Changes to a helical minibinder against an Omp19-type domain

The target was a protein from Methylobacteriaceae containing an alkaline proteinase inhibitor/outer membrane lipoprotein Omp19 domain; the sequence used may cover only that domain.

Target sequence: MVATGRSSVVGSWNATDAAGSCKVSLSSTPSLDLYKASAAGCGNKDLAKVSAWDFRDGEVYLYQPGGTVTARLRQAGGGLEGALSKSGAQLSMAR

The starting binder had 74 residues and three helices: SSEEEEKREYERDLNEFQREFQRMIQAGQLNGELVAAARQLLEQFRAAIESDDPESREENYYRADRWFRRRRRR

Folding the sequences together gives this model.
Amino acid sequence: MVATGRSSVVGSWNATDAAGSCKVSLSSTPSLDLYKASAAGCGNKDLAKVSAWDFRDGEVYLYQPGGTVTARLRQAGGGLEGALSKSGAQLSMAR
Amino acid sequence: SSEEEEKREYERDLNEFQREFQRMIQAGQLNGELVAAARQLLEQFRAAIESDDPESREENYYRADRWFRRRRRR
């Protein structure tokens, strides 16, 4: 059986929001009950804190240390689209 | 207040998770990596309960509940 969704989004992404662009990496390495993620060069303070992710109900969830959700992203045209949870501002990720 | 009532309900949930965690430890069902993961997850839930963020409380409840469900014997 081919795993759908989670494995397809593993990798490096260019994330864009109102504060600019940065790199968000989604890895297959387990971290507690989630998977490891990292963010580099992000202007948005919440996005910069991203340390983990999960694939849940067809969406990518991004998390900060302590379990706070930073964003929920749907798959759209080969990219990921959604909103930053704290502000509601648009977040997109492409590669 | 309704926030205090919510926190009391989550504190009961946390206590139940703690008891289940201890039962699993006593039964030899968890290796060291799983013990460390459960401790950290429950510590995160405790911190969320004490926070002013109801979404964080709900999210951390979900993750803890899922973690224990996946490890329960049938």
């Amino acid at each position: 059986m081919v795993a759908t969704g989670r494995s397809s989004v593993v990798g490096s992404w260019n994330a864009t929001d109102a504060a600019g662009s940065c790199k968000v990496s989604l890895s297959s390495t387990p971290s507690l009950d989630l998977y490891k993620a990292s963010a580099a060069g992000c202007g948005n303070k919440d996005l910069a804190k991203v340390s983990a992710w999960d694939f849940r109900d067809g969406e990518v969830y991004l998390y900060q240390p302590g379990g706070t959700v930073t964003a929920r992203l749907r798959q759209a045209g080969g990219g990921l689209e959604g909103a930053l949870s704290k502000s509601g501002a648009q977040l997109s990720m492409a590669r | 207040s309704s926030e205090e009532e919510e926190k009391r309900e989550y504190e009961r949930d946390l206590n139940e998770f703690q008891r289940e965690f201890q039962r699993m430890i006593q039964a030899g069902q968890l290796n060291g990596e799983l013990v460390a993961a459960a401790r950290q997850l429950l510590e995160q839930f405790r911190a969320a309960i004490e926070s002013d963020d109801p979404e964080s409380r709900e999210e951390n409840y979900y993750r803890a509940d899922r973690w224990f469900r996946r490890r329960r014997r049938r």

The site lay across the target's strands, at Asp54, Arg56, Tyr61, Tyr63 and Arg72, and its loops, at Leu32 to Leu34, Gly66 to Val69, Ser85 and Lys86. All structures and effects described here were computed, and none was measured. Each candidate was made from the best design so far, called the parent. Target residues are marked as such below, and all others belong to the binder.

1. The first candidate had isoleucine in place of Glu6, alanine in place of Val35 and glutamine in place of Asn60. Only Asn60, on helix 3, had reached the target, grazing its Gly67. The variant was predicted to bind more tightly than the starting design and became the parent. Gln60 hydrogen-bonded to the backbone of target Gly67, perhaps helped by its longer reach, though the other changes may also have contributed.

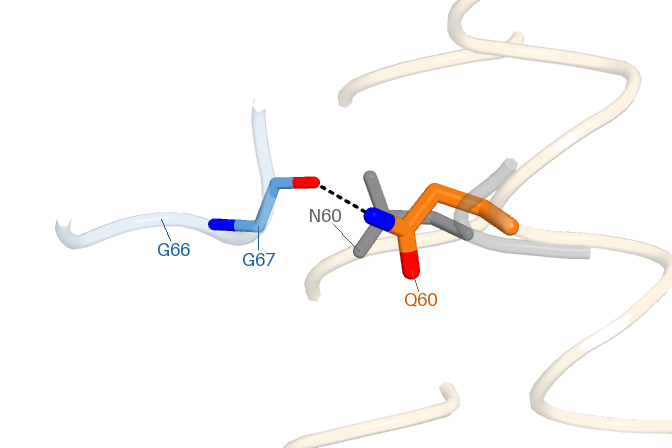
Glutamine in place of Asn60 near target Gly66 and Gly67, with the old side chain gray, the new one orange and target residues blue. Here and below, any dashes link polar atoms that lie close in one sampled model; the text counts only contacts that most of the models share.

2. Valine went in place of Gln40, glutamate in place of Gln44 and tryptophan in place of Glu59. The glutamines, on helix 2, had rested on target Leu32 and Gly66, respectively. Glu59 had formed a salt bridge with target Arg56, hydrogen-bonded to target Tyr63 and contacted target Val69. With these changes, predicted binding was far poorer. No reliable pose emerged; tryptophan may have been too bulky for this central spot.

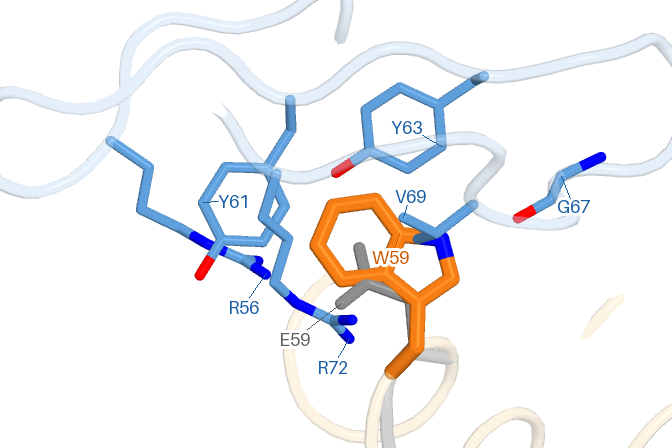
Tryptophan in place of Glu59, overlaid on the parent's pose near target Arg56, Tyr61, Tyr63 and Val69.

3. This candidate had glutamine in place of Tyr62, which had lain against target Arg56, and methionine in place of Arg63, which had paired with target Asp33 and contacted target Leu34. Of the two designs, the parent was by far the better predicted binder. The variant could not be placed with confidence. Methionine cannot form a salt bridge and glutamine offers arginine no aromatic face, so either loss could have mattered.

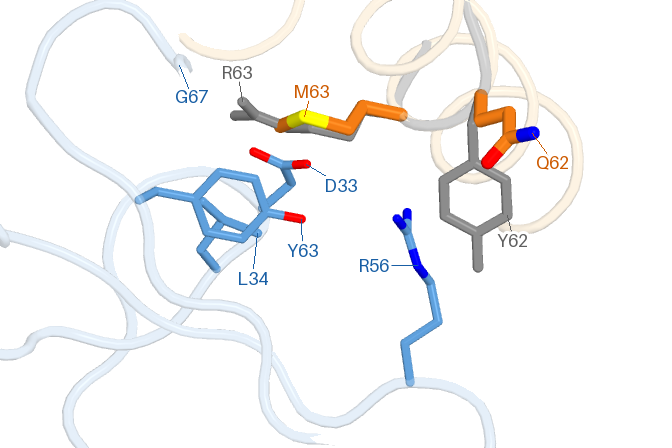
Methionine in place of Arg63 and glutamine in place of Tyr62, overlaid on the parent's pose near target Asp33, Leu34 and Arg56.

4. Tyrosine was put in place of Ala37, methionine in place of Leu41 and arginine in place of Tyr62. The old residues had, in order, grazed target Leu32, leaned on target Asp33 and lain against target Arg56. Following these changes, modelled binding was greatly reduced, and the pose was uncertain. Arg62 would have set a positive charge beside target Arg56, one plausible cause.

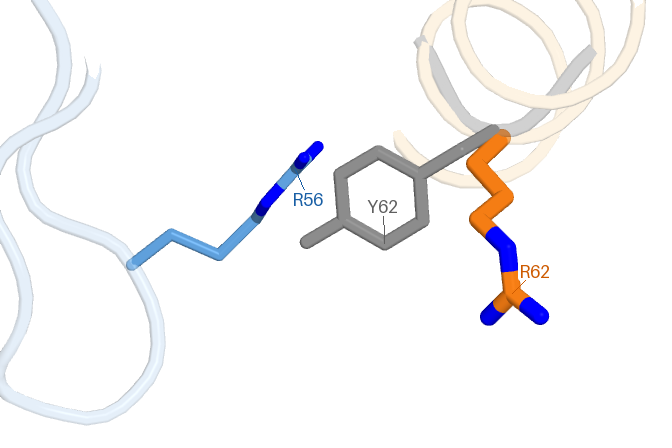
Arginine in place of Tyr62, overlaid on the parent's pose beside target Arg56.

5. Helix 3 received threonine in place of Tyr62, histidine in place of Arg63 and glutamine in place of Arg66. Tyr62 had contacted target Arg56, both arginines had paired with target Asp33, and Arg66 also with target Asp54. The variant was predicted to bind much less tightly than the parent. It had no dependable pose, probably because the acidic patch lost both of its positive partners.

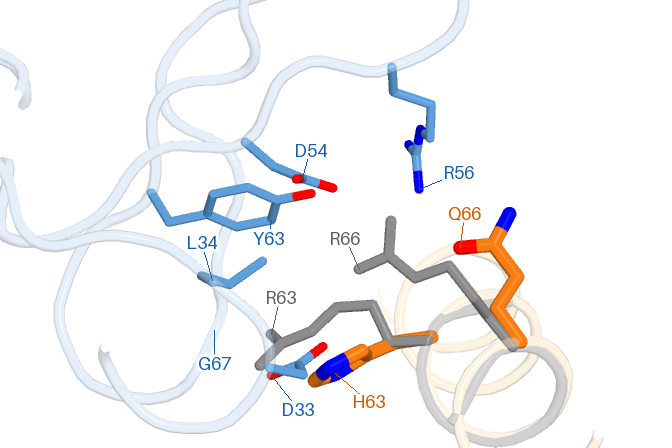
Histidine in place of Arg63 and glutamine in place of Arg66, overlaid on the parent's pose near target Asp33 and Asp54.

6. The changes were glutamine in place of Ala37, and alanine in place of both Glu50 and Glu59. Ala37 had brushed target Leu32, Glu50 had made no lasting contact, and Glu59 had engaged target Arg56, Tyr63 and Val69. With this set, binding was expected to be far poorer. The pose was unresolved. Removing the salt bridge to target Arg56 with nothing to replace it may have been responsible.

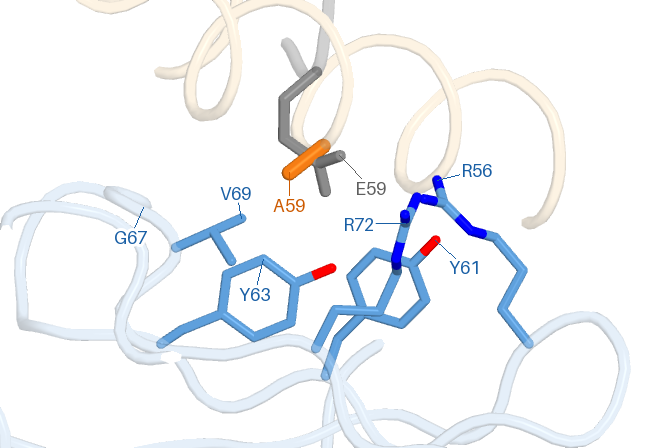
Alanine in place of Glu59 near target Arg56, Tyr61, Tyr63 and Val69.

7. Isoleucine went in place of Leu41 and tryptophan in place of Arg63. Both old residues had met target Asp33, the arginine through a salt bridge while also contacting target Leu34. Between parent and variant, the prediction strongly favored the parent. No trustworthy pose was found, possibly because a rigid, neutral ring could not stand in for a flexible, charged side chain.

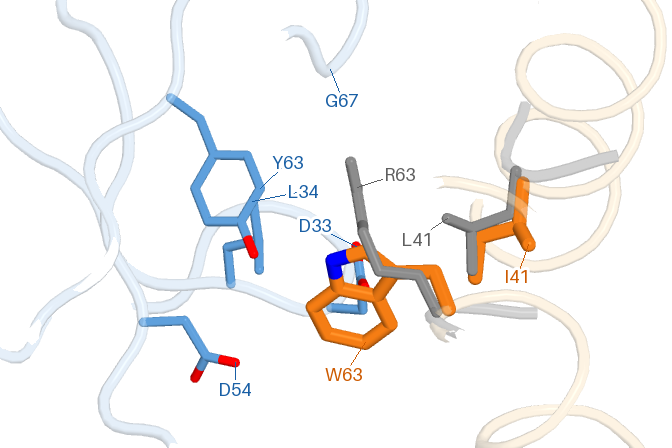
Tryptophan in place of Arg63 and isoleucine in place of Leu41, overlaid on the parent's pose near target Asp33 and Leu34.

8. This candidate had valine in place of Ala37, histidine in place of Leu41 and leucine in place of Gln60. These positions had, in order, grazed target Leu32, contacted target Asp33 and hydrogen-bonded to target Gly67. Predicted binding fell sharply, and the binder's placement was unclear. Leucine's side chain cannot hydrogen-bond and histidine is more polar than the leucine it replaced; either might have hurt.

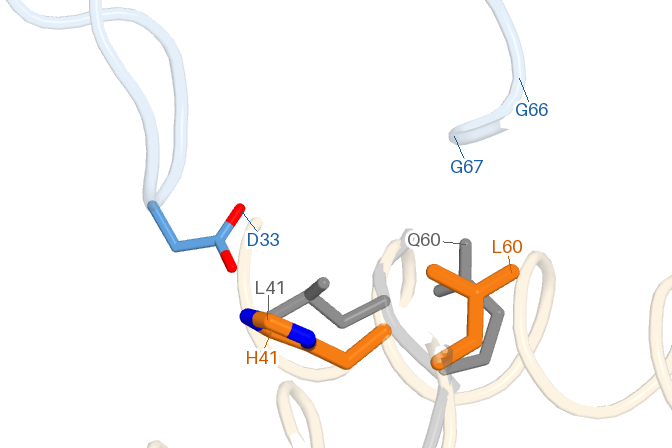
Leucine in place of Gln60 and histidine in place of Leu41 near target Asp33, Gly66 and Gly67.

9. Phenylalanine was put in place of Gln44, which had rested on target Gly66, and aspartate in place of Ser56, which had made no steady contact. The variant was predicted to bind more tightly and became the parent. Phe44 covered target Leu32, Gly66 and Gly67, Asp56 met target Thr68, and Arg63 gained a hydrogen bond to the backbone of target Gly67. Glycines leave the backbone exposed, which probably suited a flat ring, although the two changes were not tested separately.

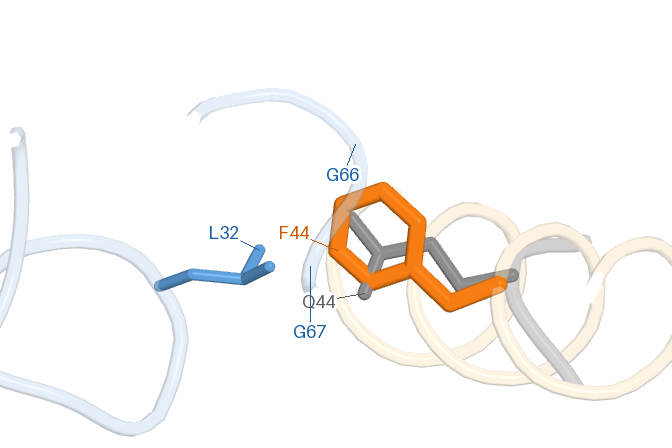
Phenylalanine in place of Gln44 near target Leu32, Gly66 and Gly67.

10. Tryptophan went in place of Leu41, leucine in place of Phe44 and methionine in place of Glu59. Leu41 had contacted target Asp33, Phe44 the target's Leu32 and both glycines, and Glu59 the target's Arg56, Tyr61, Tyr63 and Val69. With these changes, expected binding was much poorer. There was no convincing pose. Crowding at position 41, the lost ring and the lost charge were all possible causes.

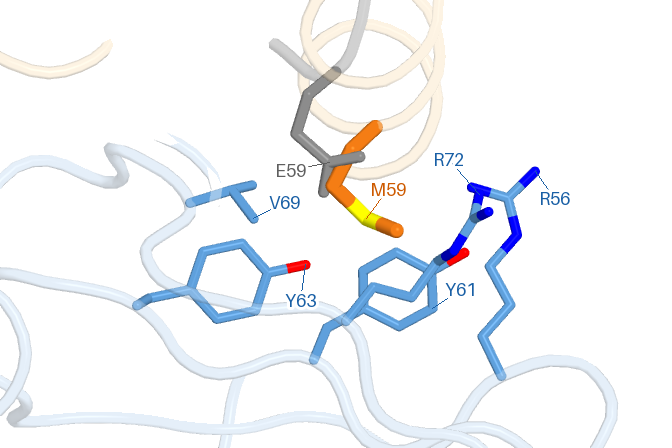
Methionine in place of Glu59 near target Arg56, Tyr61, Tyr63 and Val69.

11. The changes were glutamate in place of Gln40, asparagine in place of Gln60 and glutamine in place of Arg66. Gln40 had rested on target Leu32, Gln60 had bonded to target Gly67, and Arg66 had bridged target Asp33 and Asp54. Of the two designs, the parent was much the stronger predicted binder. The variant's pose was indeterminate, perhaps because it added an acid and removed a base near the target's aspartates.

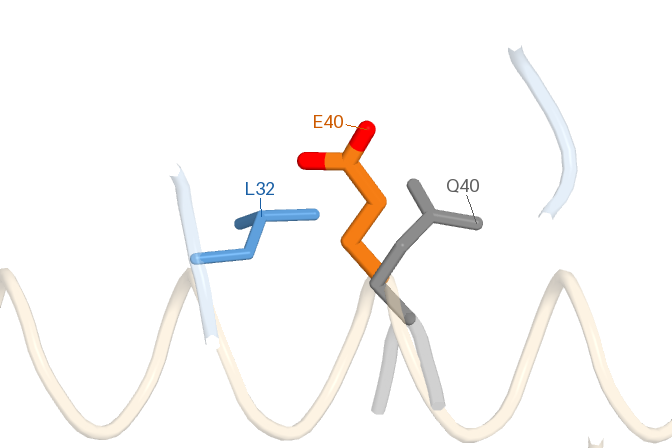
Glutamate in place of Gln40 beside target Leu32.

12. This candidate had glutamine in place of Asn15, alanine in place of Arg23 and alanine in place of Glu59. The first two, on helix 1, had no stable target contact, whereas Glu59 had engaged target Arg56, Tyr61, Tyr63 and Val69. Afterwards, computed binding was greatly reduced. The binder shifted, Ala59 made no lasting contact, and Arg63 lost its bond to target Gly67. The unreplaced salt bridge again seemed a likely factor.

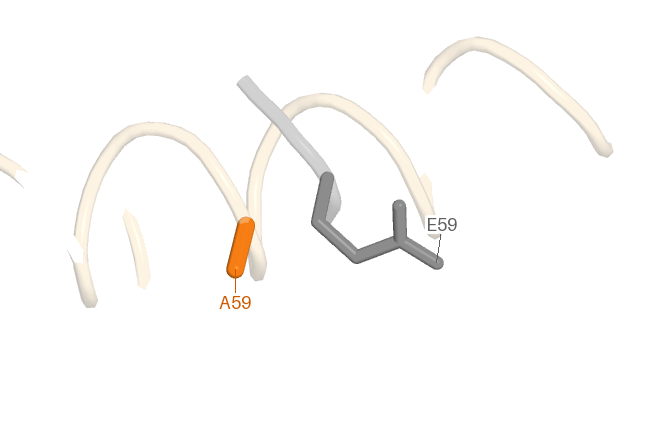
Alanine in place of Glu59, with the parent overlaid on the new pose and no target residue close enough to draw.

13. Histidine went in place of Phe21, isoleucine in place of Glu55 and alanine in place of Glu59. Phe21 had lain outside the interface, Glu55 had grazed target Arg72, and Glu59 had held target Arg56 and the nearby tyrosines. The variant was predicted to bind more tightly and became the parent. Ala59 sat against target Tyr61, and Ile55 brushed target Val69, Arg72 and Ser85. Glu58 took over the salt bridge with target Arg56, Asp53 hydrogen-bonded to target Ser85, and Asp56 to the backbone of target Val69, while Arg63 lost its bond to target Gly67. This rearrangement may explain why Ala59 was tolerated here, unlike in candidates 6 and 12.

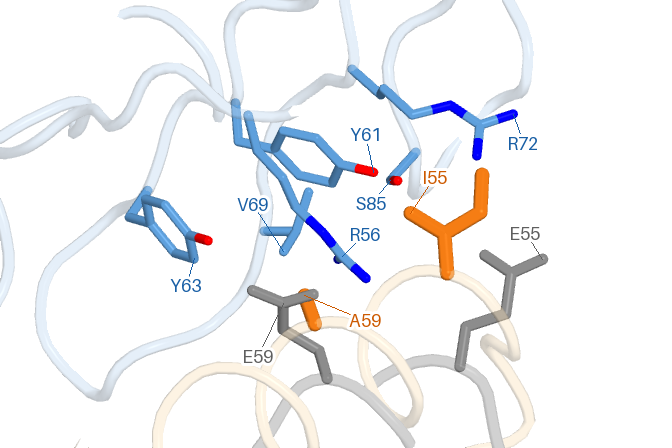
Alanine in place of Glu59 and isoleucine in place of Glu55 near target Arg56, Tyr61, Val69, Arg72 and Ser85.

14. The changes were tyrosine in place of Gln40, asparagine in place of Asp53 and glutamine in place of Glu58. Gln40 had skimmed target Leu32, Asp53 had bonded to target Ser85, and Glu58 had paired with target Arg56. With this set, predicted binding was far poorer. Tyr40 settled on target Leu32 and Trp67 reached target Asp33, but both new amides only grazed their former partners. The added packing apparently could not make up for neutralizing two acids.

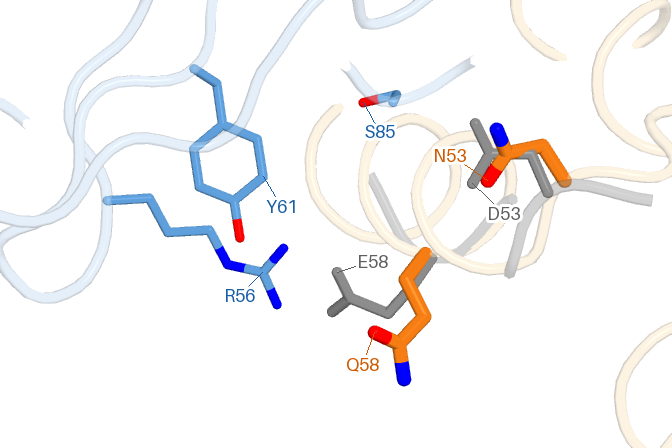
Asparagine in place of Asp53 and glutamine in place of Glu58 near target Arg56, Tyr61 and Ser85.

15. Leucine was put in place of both Phe44 and Ile55, and serine in place of Ala59. Phe44 had covered target Gly66 and Gly67, Ile55 had brushed target Val69, Arg72 and Ser85, and Ala59 had met target Tyr61. The parent was the better predicted binder by a wide margin. Leu44 kept both glycine contacts, Leu55 lay on target Val69, Ser59 met target Tyr63, and Asp56 left target Thr68. These modest shifts did not explain so large a drop.

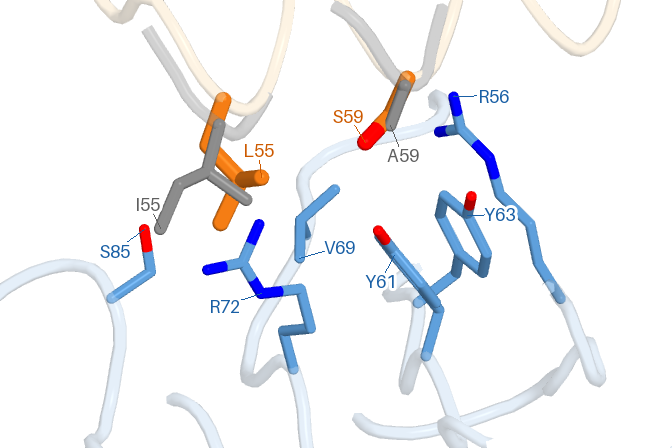
Serine in place of Ala59 and leucine in place of Ile55 near target Tyr61, Tyr63, Val69 and Arg72.

16. This candidate had glutamine in place of Ala37, leucine in place of Phe45 and asparagine in place of Gln60. Ala37 had grazed target Leu32, Phe45 had no steady target contact, and Gln60 had bonded to target Gly67. Following the changes, predicted binding was enhanced, and the variant became the parent. Gln37 and Phe44 lay against target Leu32, Asn60 kept the backbone bond while also nestling against target Gly67, and Ile55 settled on target Val69 and Arg72. Hydrogen bonds from Asp53 to target Ser85 and from Arg66 to the backbone of target Asp33 were lost. Closer packing probably outweighed them, though no single change could be credited.

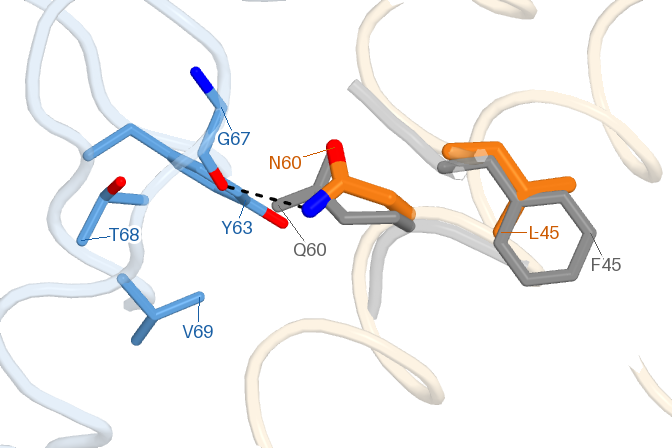
Asparagine in place of Gln60 and leucine in place of Phe45, shown with target Tyr63, Gly67, Thr68 and Val69.

17. Glutamate went in place of Phe44, proline in place of Asp53 and histidine in place of Ile55. Phe44 had covered target Leu32 and both glycines, Asp53 had paired with target Lys86, and Ile55 had lain on target Val69 and Arg72. The variant was predicted to bind less tightly than the parent. Glu44 kept only target Gly66, Pro53 and His55 made no lasting contact, and Ala59 left target Tyr63. The lost nonpolar packing and salt bridge probably both counted.

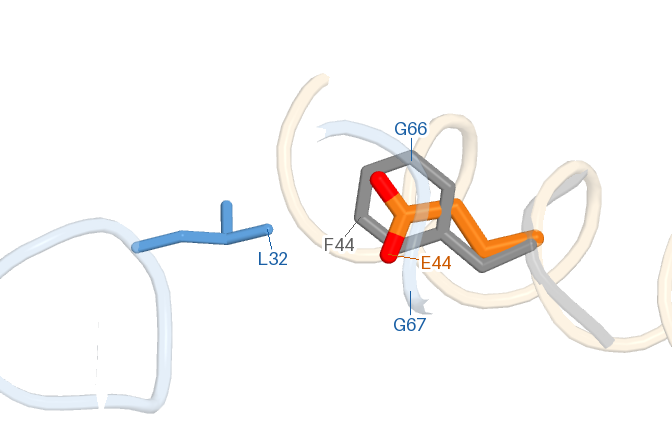
Glutamate in place of Phe44 near target Leu32, Gly66 and Gly67.

18. Helix 1 received arginine in place of Glu9 and glycine in place of Glu11, neither of which had steadily touched the target. With these changes, expected binding was poorer. The new residues also lay outside the interface, so contacts gave no explanation, though glycine may have weakened the helix.

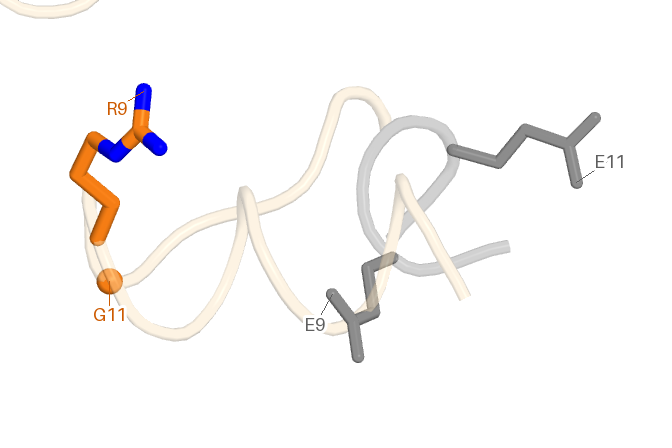
Arginine in place of Glu9 and glycine in place of Glu11, with the parent overlaid on the new pose and no target residue close enough to draw.

19. The changes were leucine in place of Phe44, and lysine in place of both Glu58 and Arg63. Phe44 had covered target Leu32 and both glycines, Glu58 had paired with target Arg56, and Arg63 had engaged target Asp33, Leu34 and Tyr63. Of the two designs, the parent was predicted to bind far better. The variant had no reliable pose. Lys58 would have faced target Arg56 with a like charge, a plausible cause, though the other changes may have added to it.

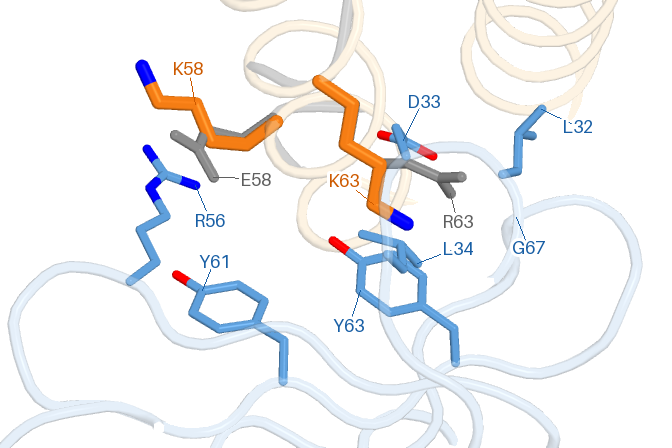
Lysine in place of Arg63 and Glu58, overlaid on the parent's pose near target Asp33, Leu34, Arg56 and Tyr63.

Candidate 16 was the best design overall, with a confidently modelled interface and far better predicted binding than the start. It carried Ile6, His21, Ala35, Gln37, Phe44, Leu45, Ile55, Asp56 and Ala59, with position 60 back at its original asparagine.

Final sequence: SSEEEIKREYERDLNEFQREHQRMIQAGQLNGELAAQARQLLEFLRAAIESDDPIDREANYYRADRWFRRRRRR

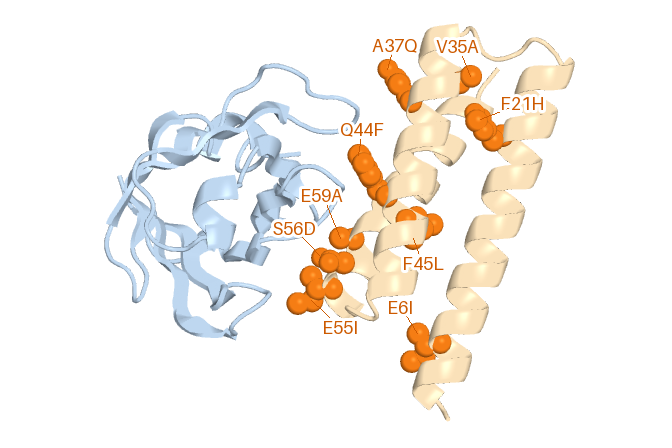
The final complex, with the target pale blue, the binder pale orange and side chains that differ from the start as orange spheres.

The predictions favored a binder that answered the target's charges along helix 3 and the loop before it: Arg63 and Arg66 for target Asp33 and Asp54, Glu58 for target Arg56, and Asp53 and Asp56 for target Lys86. Tyr62 supplied an aromatic side chain against target Arg56. Small Ala59 suited the target's Tyr61 and Tyr63, but only in designs where Glu58 had taken over the salt bridge.

They also favored close packing on the target's loops: an aromatic ring at position 44 over target Leu32, Gly66 and Gly67, with Gln37, Gln40 and Leu41 around that leucine, and nonpolar Ile55 on target Val69 and Arg72. An amide at position 60 could bond to the backbone of target Gly67.

Predicted binding fell in every candidate that replaced Leu41, Phe44, Glu58, Tyr62, Arg63 or Arg66. Because changes always came in groups, these were warnings and not proof for any one position. The predictions argued most clearly against leaving target Arg56 without an acidic partner, facing it with a positive charge, or stripping the arginines from the target's acidic patch.